Designing a minibinder against a MarR family regulator

The target was a MarR family transcriptional regulator from Bacillota. Its binding site was mostly helical, with hydrophobic side chains interspersed among acidic and basic ones. All structures and outcomes described here were computed, not measured in a laboratory.

Target sequence: MSDLKFKEINLQKGQFTFLTRICENQGTNQIDLSNLLKVDKTTTTKAIQKLIEAGYIEKKRDDIDKRMWRLYPKEKALKTYTFIIEEENRNIQACINNFSEEEKKLVSKLIKKMRKNIENDWKEIKNF

Starting binder, 80 residues in three helices: SILKELEEIEEEVLEKIKDTNLLGTLPFFIKAAIRVRILYEKADKKDKKVVKAIARVHGLIINFFERVEARLEATGAHSD

The predicted pose of the binder on its target:
């Protein structure tokens, strides 16, 4: 049952988004992650540290630029990420199972339009 | 206070982000975006704590929409 799998996931408030983005961008650094998630550097640092302490990710010095720290998911994070993606896909399929190919493409396009409108509000906030 | 309201929204968003039913939670995130916009219109834009809180919650909401898009695009690409 999916409830059993959810009980195995022990992520603190705010850690979820960082975990999934690190799994999707293996070898990322703290600055790029902060920019990607649009979260300040202090909050990013705290989330990364908690994920390291919980055994989800590790930090390694870059092989070429030893001043740079890179973030990698450990097996625990990859298993959690796979479970999350599988559940997300299952839930979406339940909603759009009978959609035509054109309807599936249109829904995605309309969601992207909504995001773009919301992002425009963000750009106005940043530019002031 | 506006900051307290933003922190409450942030807490709700951080919990809701963990729900893998992305389309089912879409109305919540749309409402959260509107709530944040309303608070931004009322806020003292010189209040650094409020501005930072707005940026954090707004970013979380954008990240959610990107996840929905990614799942829909992947489903469409594998569509039979």
């Amino acid at each position: 049952m999916s409830d059993l799998k959810f009980k195995e996931i022990n992520l603190q408030k705010g850690q979820f988004t960082f975990l999934t983005r690190i799994c999707e961008n293996q070898g990322t650094n703290q600055i790029d992650l902060s920019n990607l998630l649009k979260v300040d550097k202090t909050t990013t640092t705290k989330a990364i540290q908690k994920l390291i302490e919980a055994g989800y990710i590790e930090k390694k010095r870059d092989d070429i630029d030893k001043r740079m720290w890179r973030l990698y998911p450990k097996e625990k994070a990859l298993k959690t990420y796979t479970f999350i993606i599988e559940e997300e896909n299952r839930n979406i399929q339940a909603c759009i199972n009978n959609f035509s190919e054109e309807e599936k493409k249109l829904v995605s396009k309309l969601i992207k339009k909504m995001r773009k409108n919301i992002e425009n509000d963000w750009k106005e906030i940043k530019n002031f | 206070s506006i900051l307290k309201e933003l922190e409450e929204i942030e807490e709700e968003v951080l919990e809701k982000i963990k729900d893998t039913n992305l389309l089912g939670t879409l109305p919540f995130f749309i409402k959260a975006a509107i709530r944040v916009r309303i608070l931004y219109e009322k806020a003292d834009k010189k209040d650094k704590k409020v501005v930072k809180a707005i940026a954090r919650v707004h970013g979380l909401i954008i990240n959610f929409f990107e996840r929905v898009e990614a799942r829909l695009e992947a489903t469409g690409a594998h569509s039979d």

At the outset, the binder's third helix ran along target I92, I111, R115, I118 and W122. Its second helix lay alongside, while its first helix and the following loop reached target K13, F16 and N91. A script generated each candidate by making replacements in the baseline, the best design up to that point.

In candidate 1, I62V+R71L+L72M decreased the binder's predicted affinity. Binder R71, on the third helix, had formed a salt bridge with target E88 and a hydrogen bond with N89. Leucine still touched target E88 and I92 but could make neither polar interaction, a likely cost, although the accompanying replacements may have contributed.

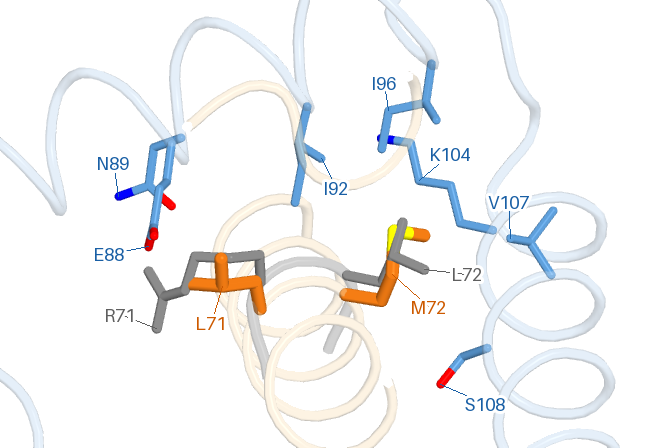
Binder L72M and R71L near target E88, N89, I92 and V107, with old side chains gray, new ones orange and target residues blue. Throughout, dashed lines are the polar contacts of just the one model drawn; the description keeps to bonds found in a majority of the models.

Computationally, candidate 2, carrying N21L+L23I+L26I+S79G, bound less favorably than the baseline. Binder positions 21 and 23 kept their partners, and I26 settled against target I111. Glycine, however, removed the hydrogen bond from the binder's tail to target E101, and binder A33 lost target I118. No single cause stood out.

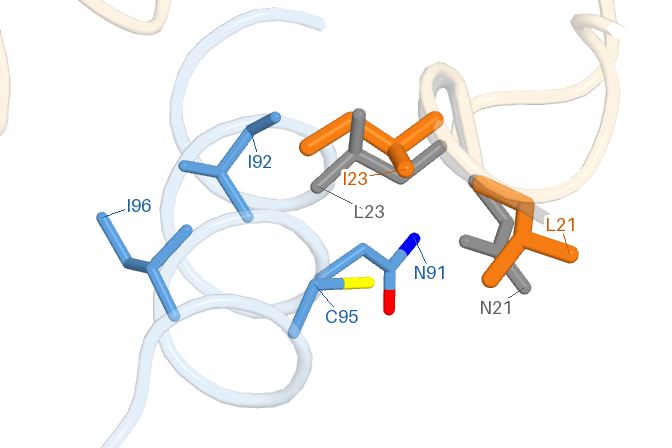
Binder L23I and N21L beside target N91, I92 and C95.

With I17Y+H58N+L60N+L72A in place, candidate 3 was predicted to engage the target less well than the baseline. The tyrosine gained packing against target F16 and T17, but shortening binder L72 gave up target V107. Lost hydrophobic coverage along the third helix may have outweighed the gain.

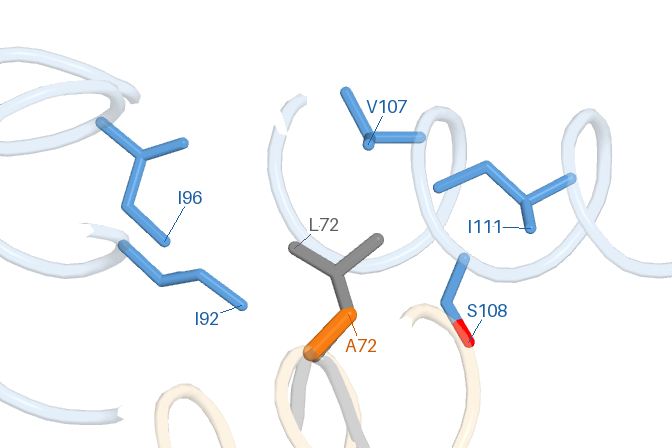
Binder L72A among target I92, I96, V107, S108 and I111.

The modelled effect of L22F+R37H+S79A, candidate 4, was a large reduction in target engagement. Histidine did not reach target D121, with which binder R37 had formed a salt bridge from the second helix, and alanine dropped the tail's hydrogen bond to target E101. The phenylalanine's added contact with target I92 apparently did not compensate.

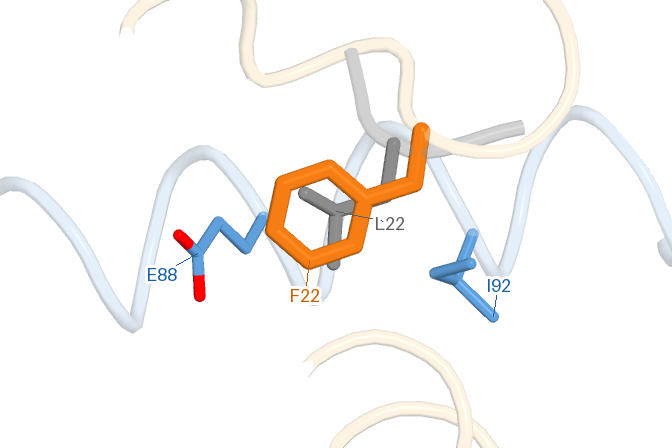
Binder L22F beside target E88 and I92.

In candidate 5, L14M+L22T+E69D appeared to leave predicted affinity lower. Binder E69 had rested against target I111, K112 and R115. Aspartate, one methylene shorter, preserved the salt bridge to R115 but packed only against K112, suggesting that reach mattered as well as charge. Binder position 14 also lost target G14. The starting design remained the baseline.

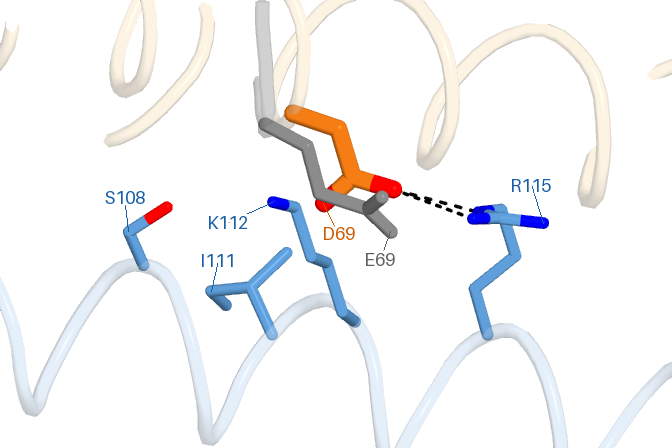
Binder E69D near target I111, K112 and R115.

Candidate 6, I17E+G59S+H78S, was predicted to be beneficial and became the baseline. Binder I17 and G59 had only grazed the target. Now E17, on the first helix, hydrogen-bonded to target T17, and S59, on the third, to the backbone of target K38. These bonds plausibly explained the gain, since binder position 78 made no lasting contact in either form.

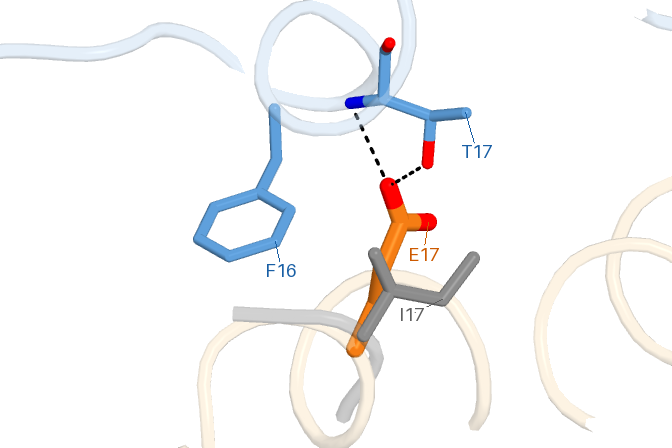
Binder I17E beside target F16 and T17.

In candidate 7, K18M+T75N increased predicted affinity, and both replacements were carried forward. Methionine in the binder's first loop lay against target K13 and F16, where lysine had made little contact. Asparagine, late in the third helix, hydrogen-bonded to target N89 and Q93, as amides readily do with one another. Either replacement could have supplied the benefit.

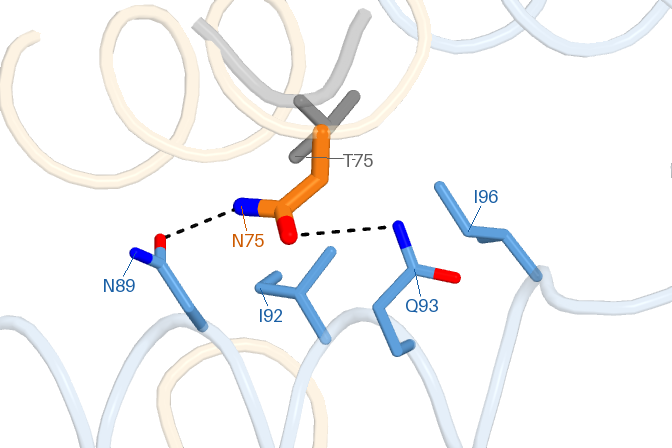
Binder T75N near target N89, I92 and Q93.

Candidate 8, carrying V51G+E66K+R71D, was computed to bind less favorably than this new baseline. The charge reversals broke salt bridges to target R21 and E88, and left binder K66 near target R115 and binder D71 near target E88, where like charges probably repelled. Glycine also surrendered the packing against target F128.

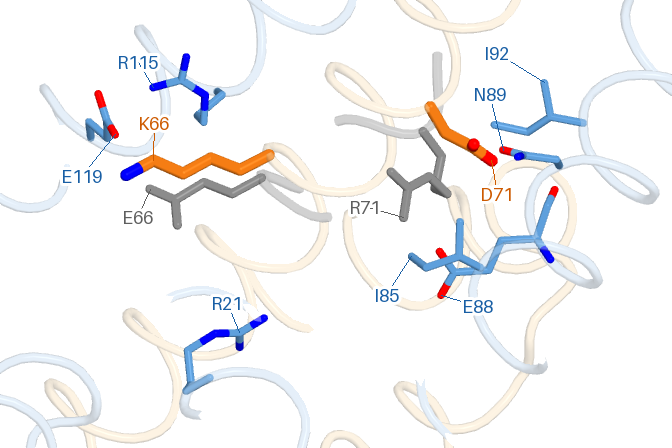
Binder R71D and E66K among target R21, E88, R115 and E119.

With D19V+E73T in place, candidate 9 was predicted to engage the target about as well as the baseline, which was retained. Neither binder position, one in a loop and one on the third helix, did more than brush the target before or after, so there was presumably little to gain or lose.

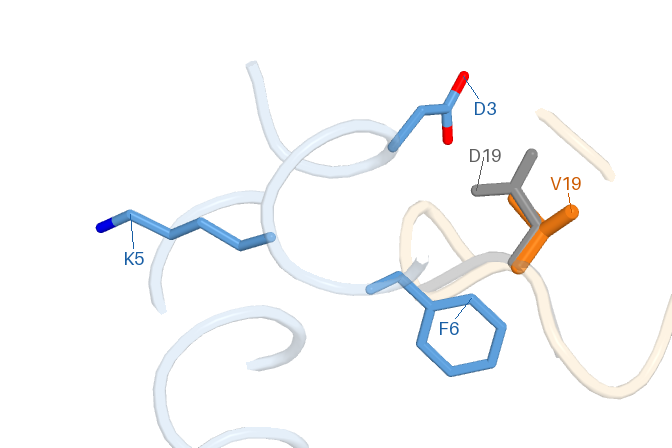
Binder D19V near target D3, K5 and F6.

The modelled effect of M18P+H58Q, candidate 10, was negligible, and the baseline stood. Proline kept the binder loop against target F16 while exchanging target K13 for F6. Glutamine lay against target W122 as histidine had, so both replacements seemed to offer roughly equivalent packing.

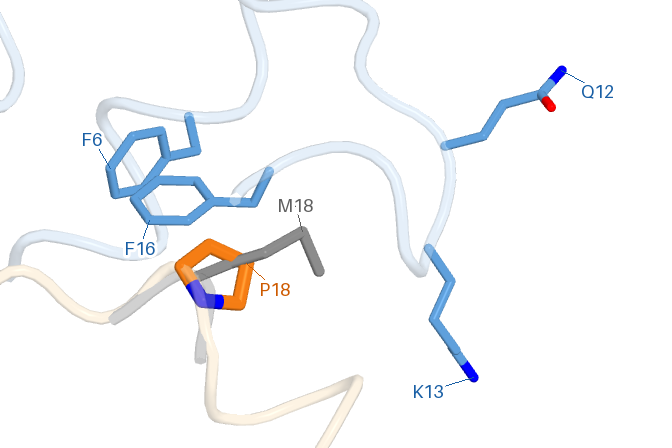
Binder M18P near target F6, K13 and F16.

In candidate 11, E69R+E73D+N75Q appeared to leave predicted affinity far lower. Binder Q75 maintained the hydrogen bonds to target N89 and Q93, and D73 gained one to target S108. Suspicion therefore fell on R69, which lost contact with target I111 and replaced the salt bridge to R115 with a like-charge pairing. Binder E66 also lost its bridge to target R21.

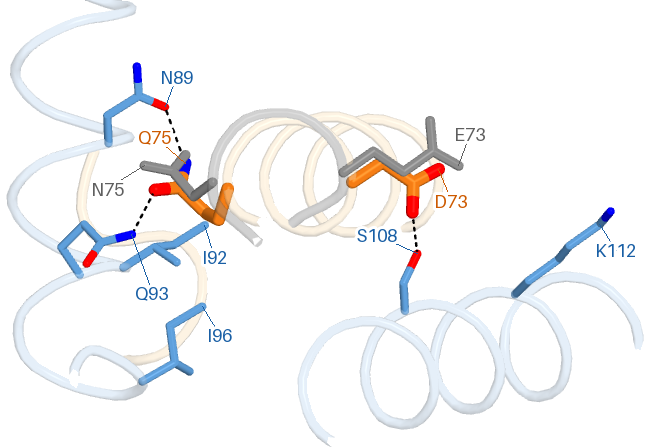
Binder N75Q and E73D near target N89, Q93, S108 and K112.

Candidate 12, T20Y+E69D, was predicted to be detrimental. Binder T20 had fastened its loop to target N91 through hydrogen bonds, which disappeared when the bulkier tyrosine lay against target F83, I84 and E87. Aspartate again lost packing with target I111 and R115, so the two possible costs could not be separated.

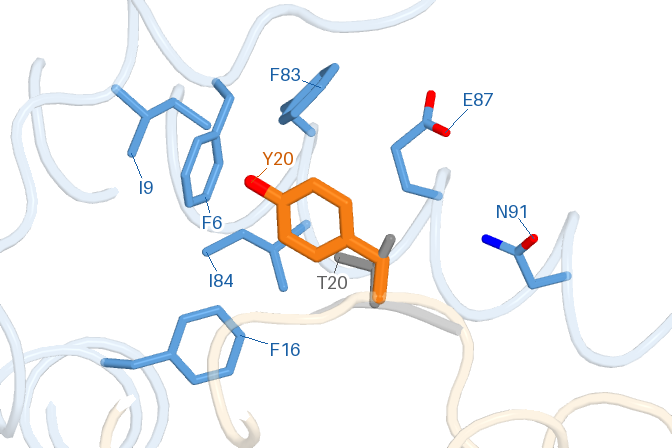
Binder T20Y among target F83, I84, E87 and N91.

In candidate 13, E11K+Y40M+V51L+H58Q increased predicted affinity, giving a new baseline. The flexible methionine on the second helix left target W122 and spanned D121, E124 and I125, while leucine reached target I125 as well as F128. Glutamine added target D121, and binder E17 gained hydrogen bonds to the target backbone at G14 and F16. Together these gains apparently outweighed losing the salt bridge from binder E11 to target K13.

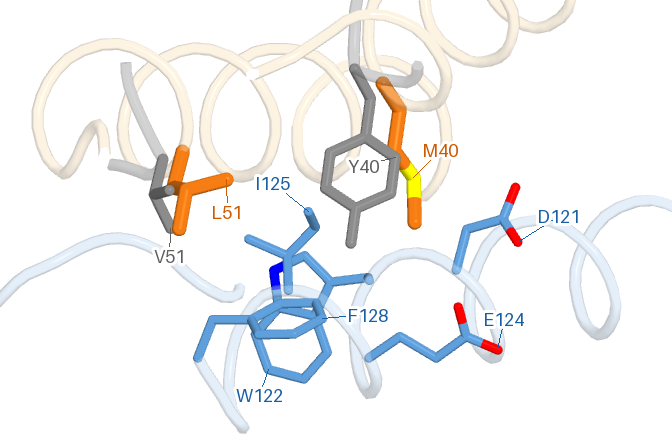
Binder Y40M and V51L beside target D121, E124, I125 and F128.

Computationally, candidate 14, carrying F65L+E66Q, bound comparably to the baseline and was not adopted. Leucine stayed against target I111 and R115 but lost M114 and I118. Glutamine turned the salt bridge with target R21 into a hydrogen bond and removed a negative charge near target E119. That relief may have offset the lost packing.

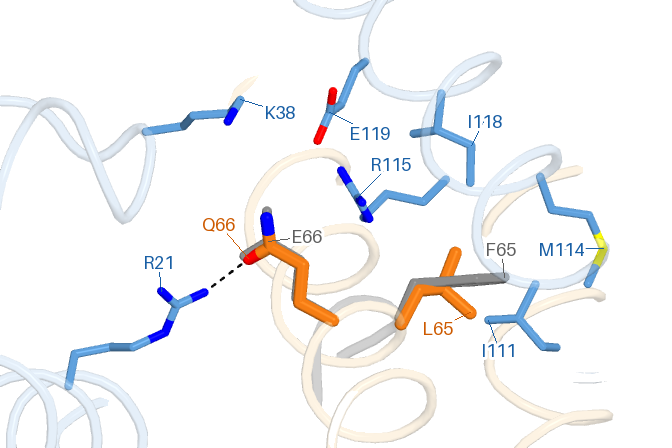
Binder F65L and E66Q among target R21, M114, R115, I118 and E119.

With L14E+M40Q+S59G in place, candidate 15 was predicted to engage the target less well than the baseline. Binder Q40 retained only target I125, and glycine removed the hydroxyl that had bonded to target W122 and the K38 backbone. Binder position 14 shifted from target K13 to G14, while nearby binder E17 lost its bonds to target G14 and F16. Any of these losses could have mattered.

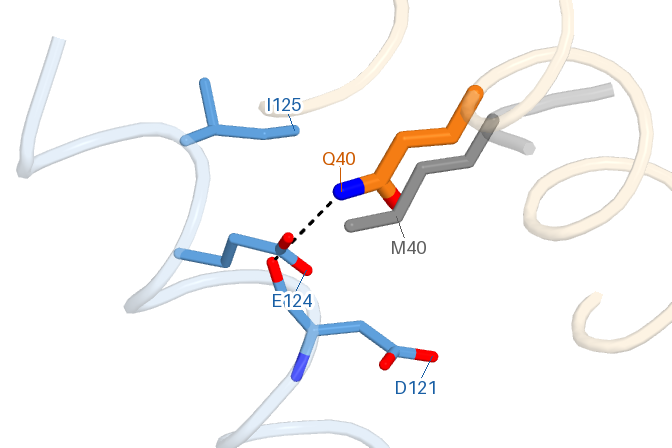
Binder M40Q beside target D121, E124 and I125.

The modelled effect of M18W+D19N, candidate 16, was too small to displace the baseline. Tryptophan kept target F6 and L11 but gave up I9 and F16, and binder position 19 remained out of contact. The contacts did not reveal why the loss was tolerated.

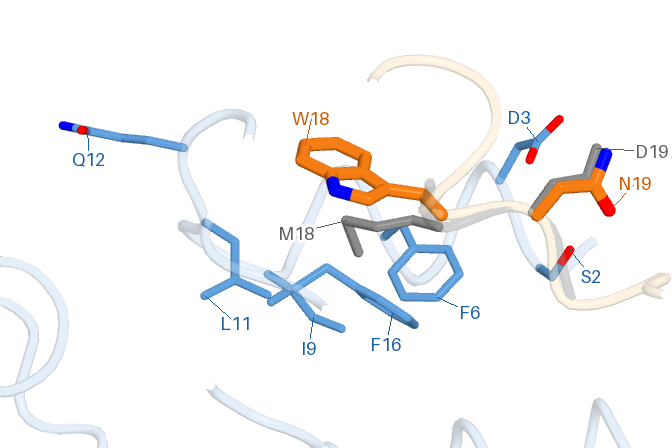
Binder M18W and D19N near target F6, I9, L11 and F16.

The best design overall was candidate 13, which combined E11K+I17E+K18M+Y40M+V51L+H58Q+G59S+T75N+H78S. It was predicted to bind far better than the starting design, and its interface was modelled with confidence.

Final sequence: SILKELEEIEKEVLEKEMDTNLLGTLPFFIKAAIRVRILMEKADKKDKKVLKAIARVQSLIINFFERVEARLEANGASSD

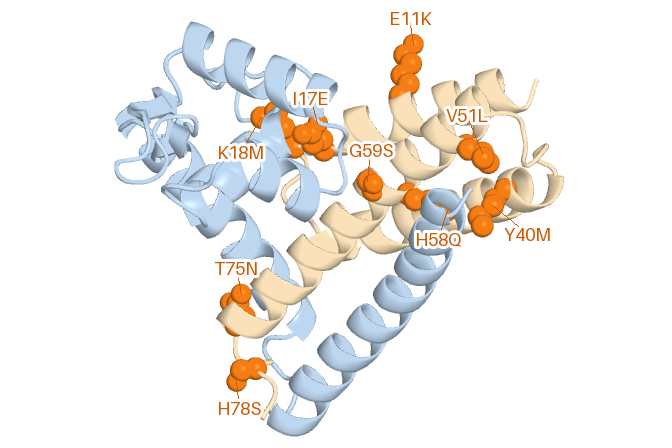
The final complex, with the target pale blue, the binder pale orange and side chains that differ from the start as orange spheres.

For this target, the predictions favored a third helix combining hydrophobic packing with complementary charge. Binder I62, F65, V68 and L72 covered the surface around target I92, V107, I111 and I118. A long acidic side chain at binder 69 suited target R115, and arginines at binder 71 and 37 suited target E88 and D121. Around this core, the favored designs placed hydrogen-bonding side chains at binder E17, T20, S59 and N75, and hydrophobic ones at M18, M40 and L51. Binder positions 18, 19 and 58 tolerated some variation, as did F65L paired with a neutral amide at 66.

The predictions disfavored reversing the charge at binder 66, 69 or 71, shortening E69 or L72, removing R37 or R71, and giving up the hydrogen bonds of T20 or S59. Because replacements always came in groups, each preference remained an inference, best supported where different candidates agreed, as at binder positions 69 and 71.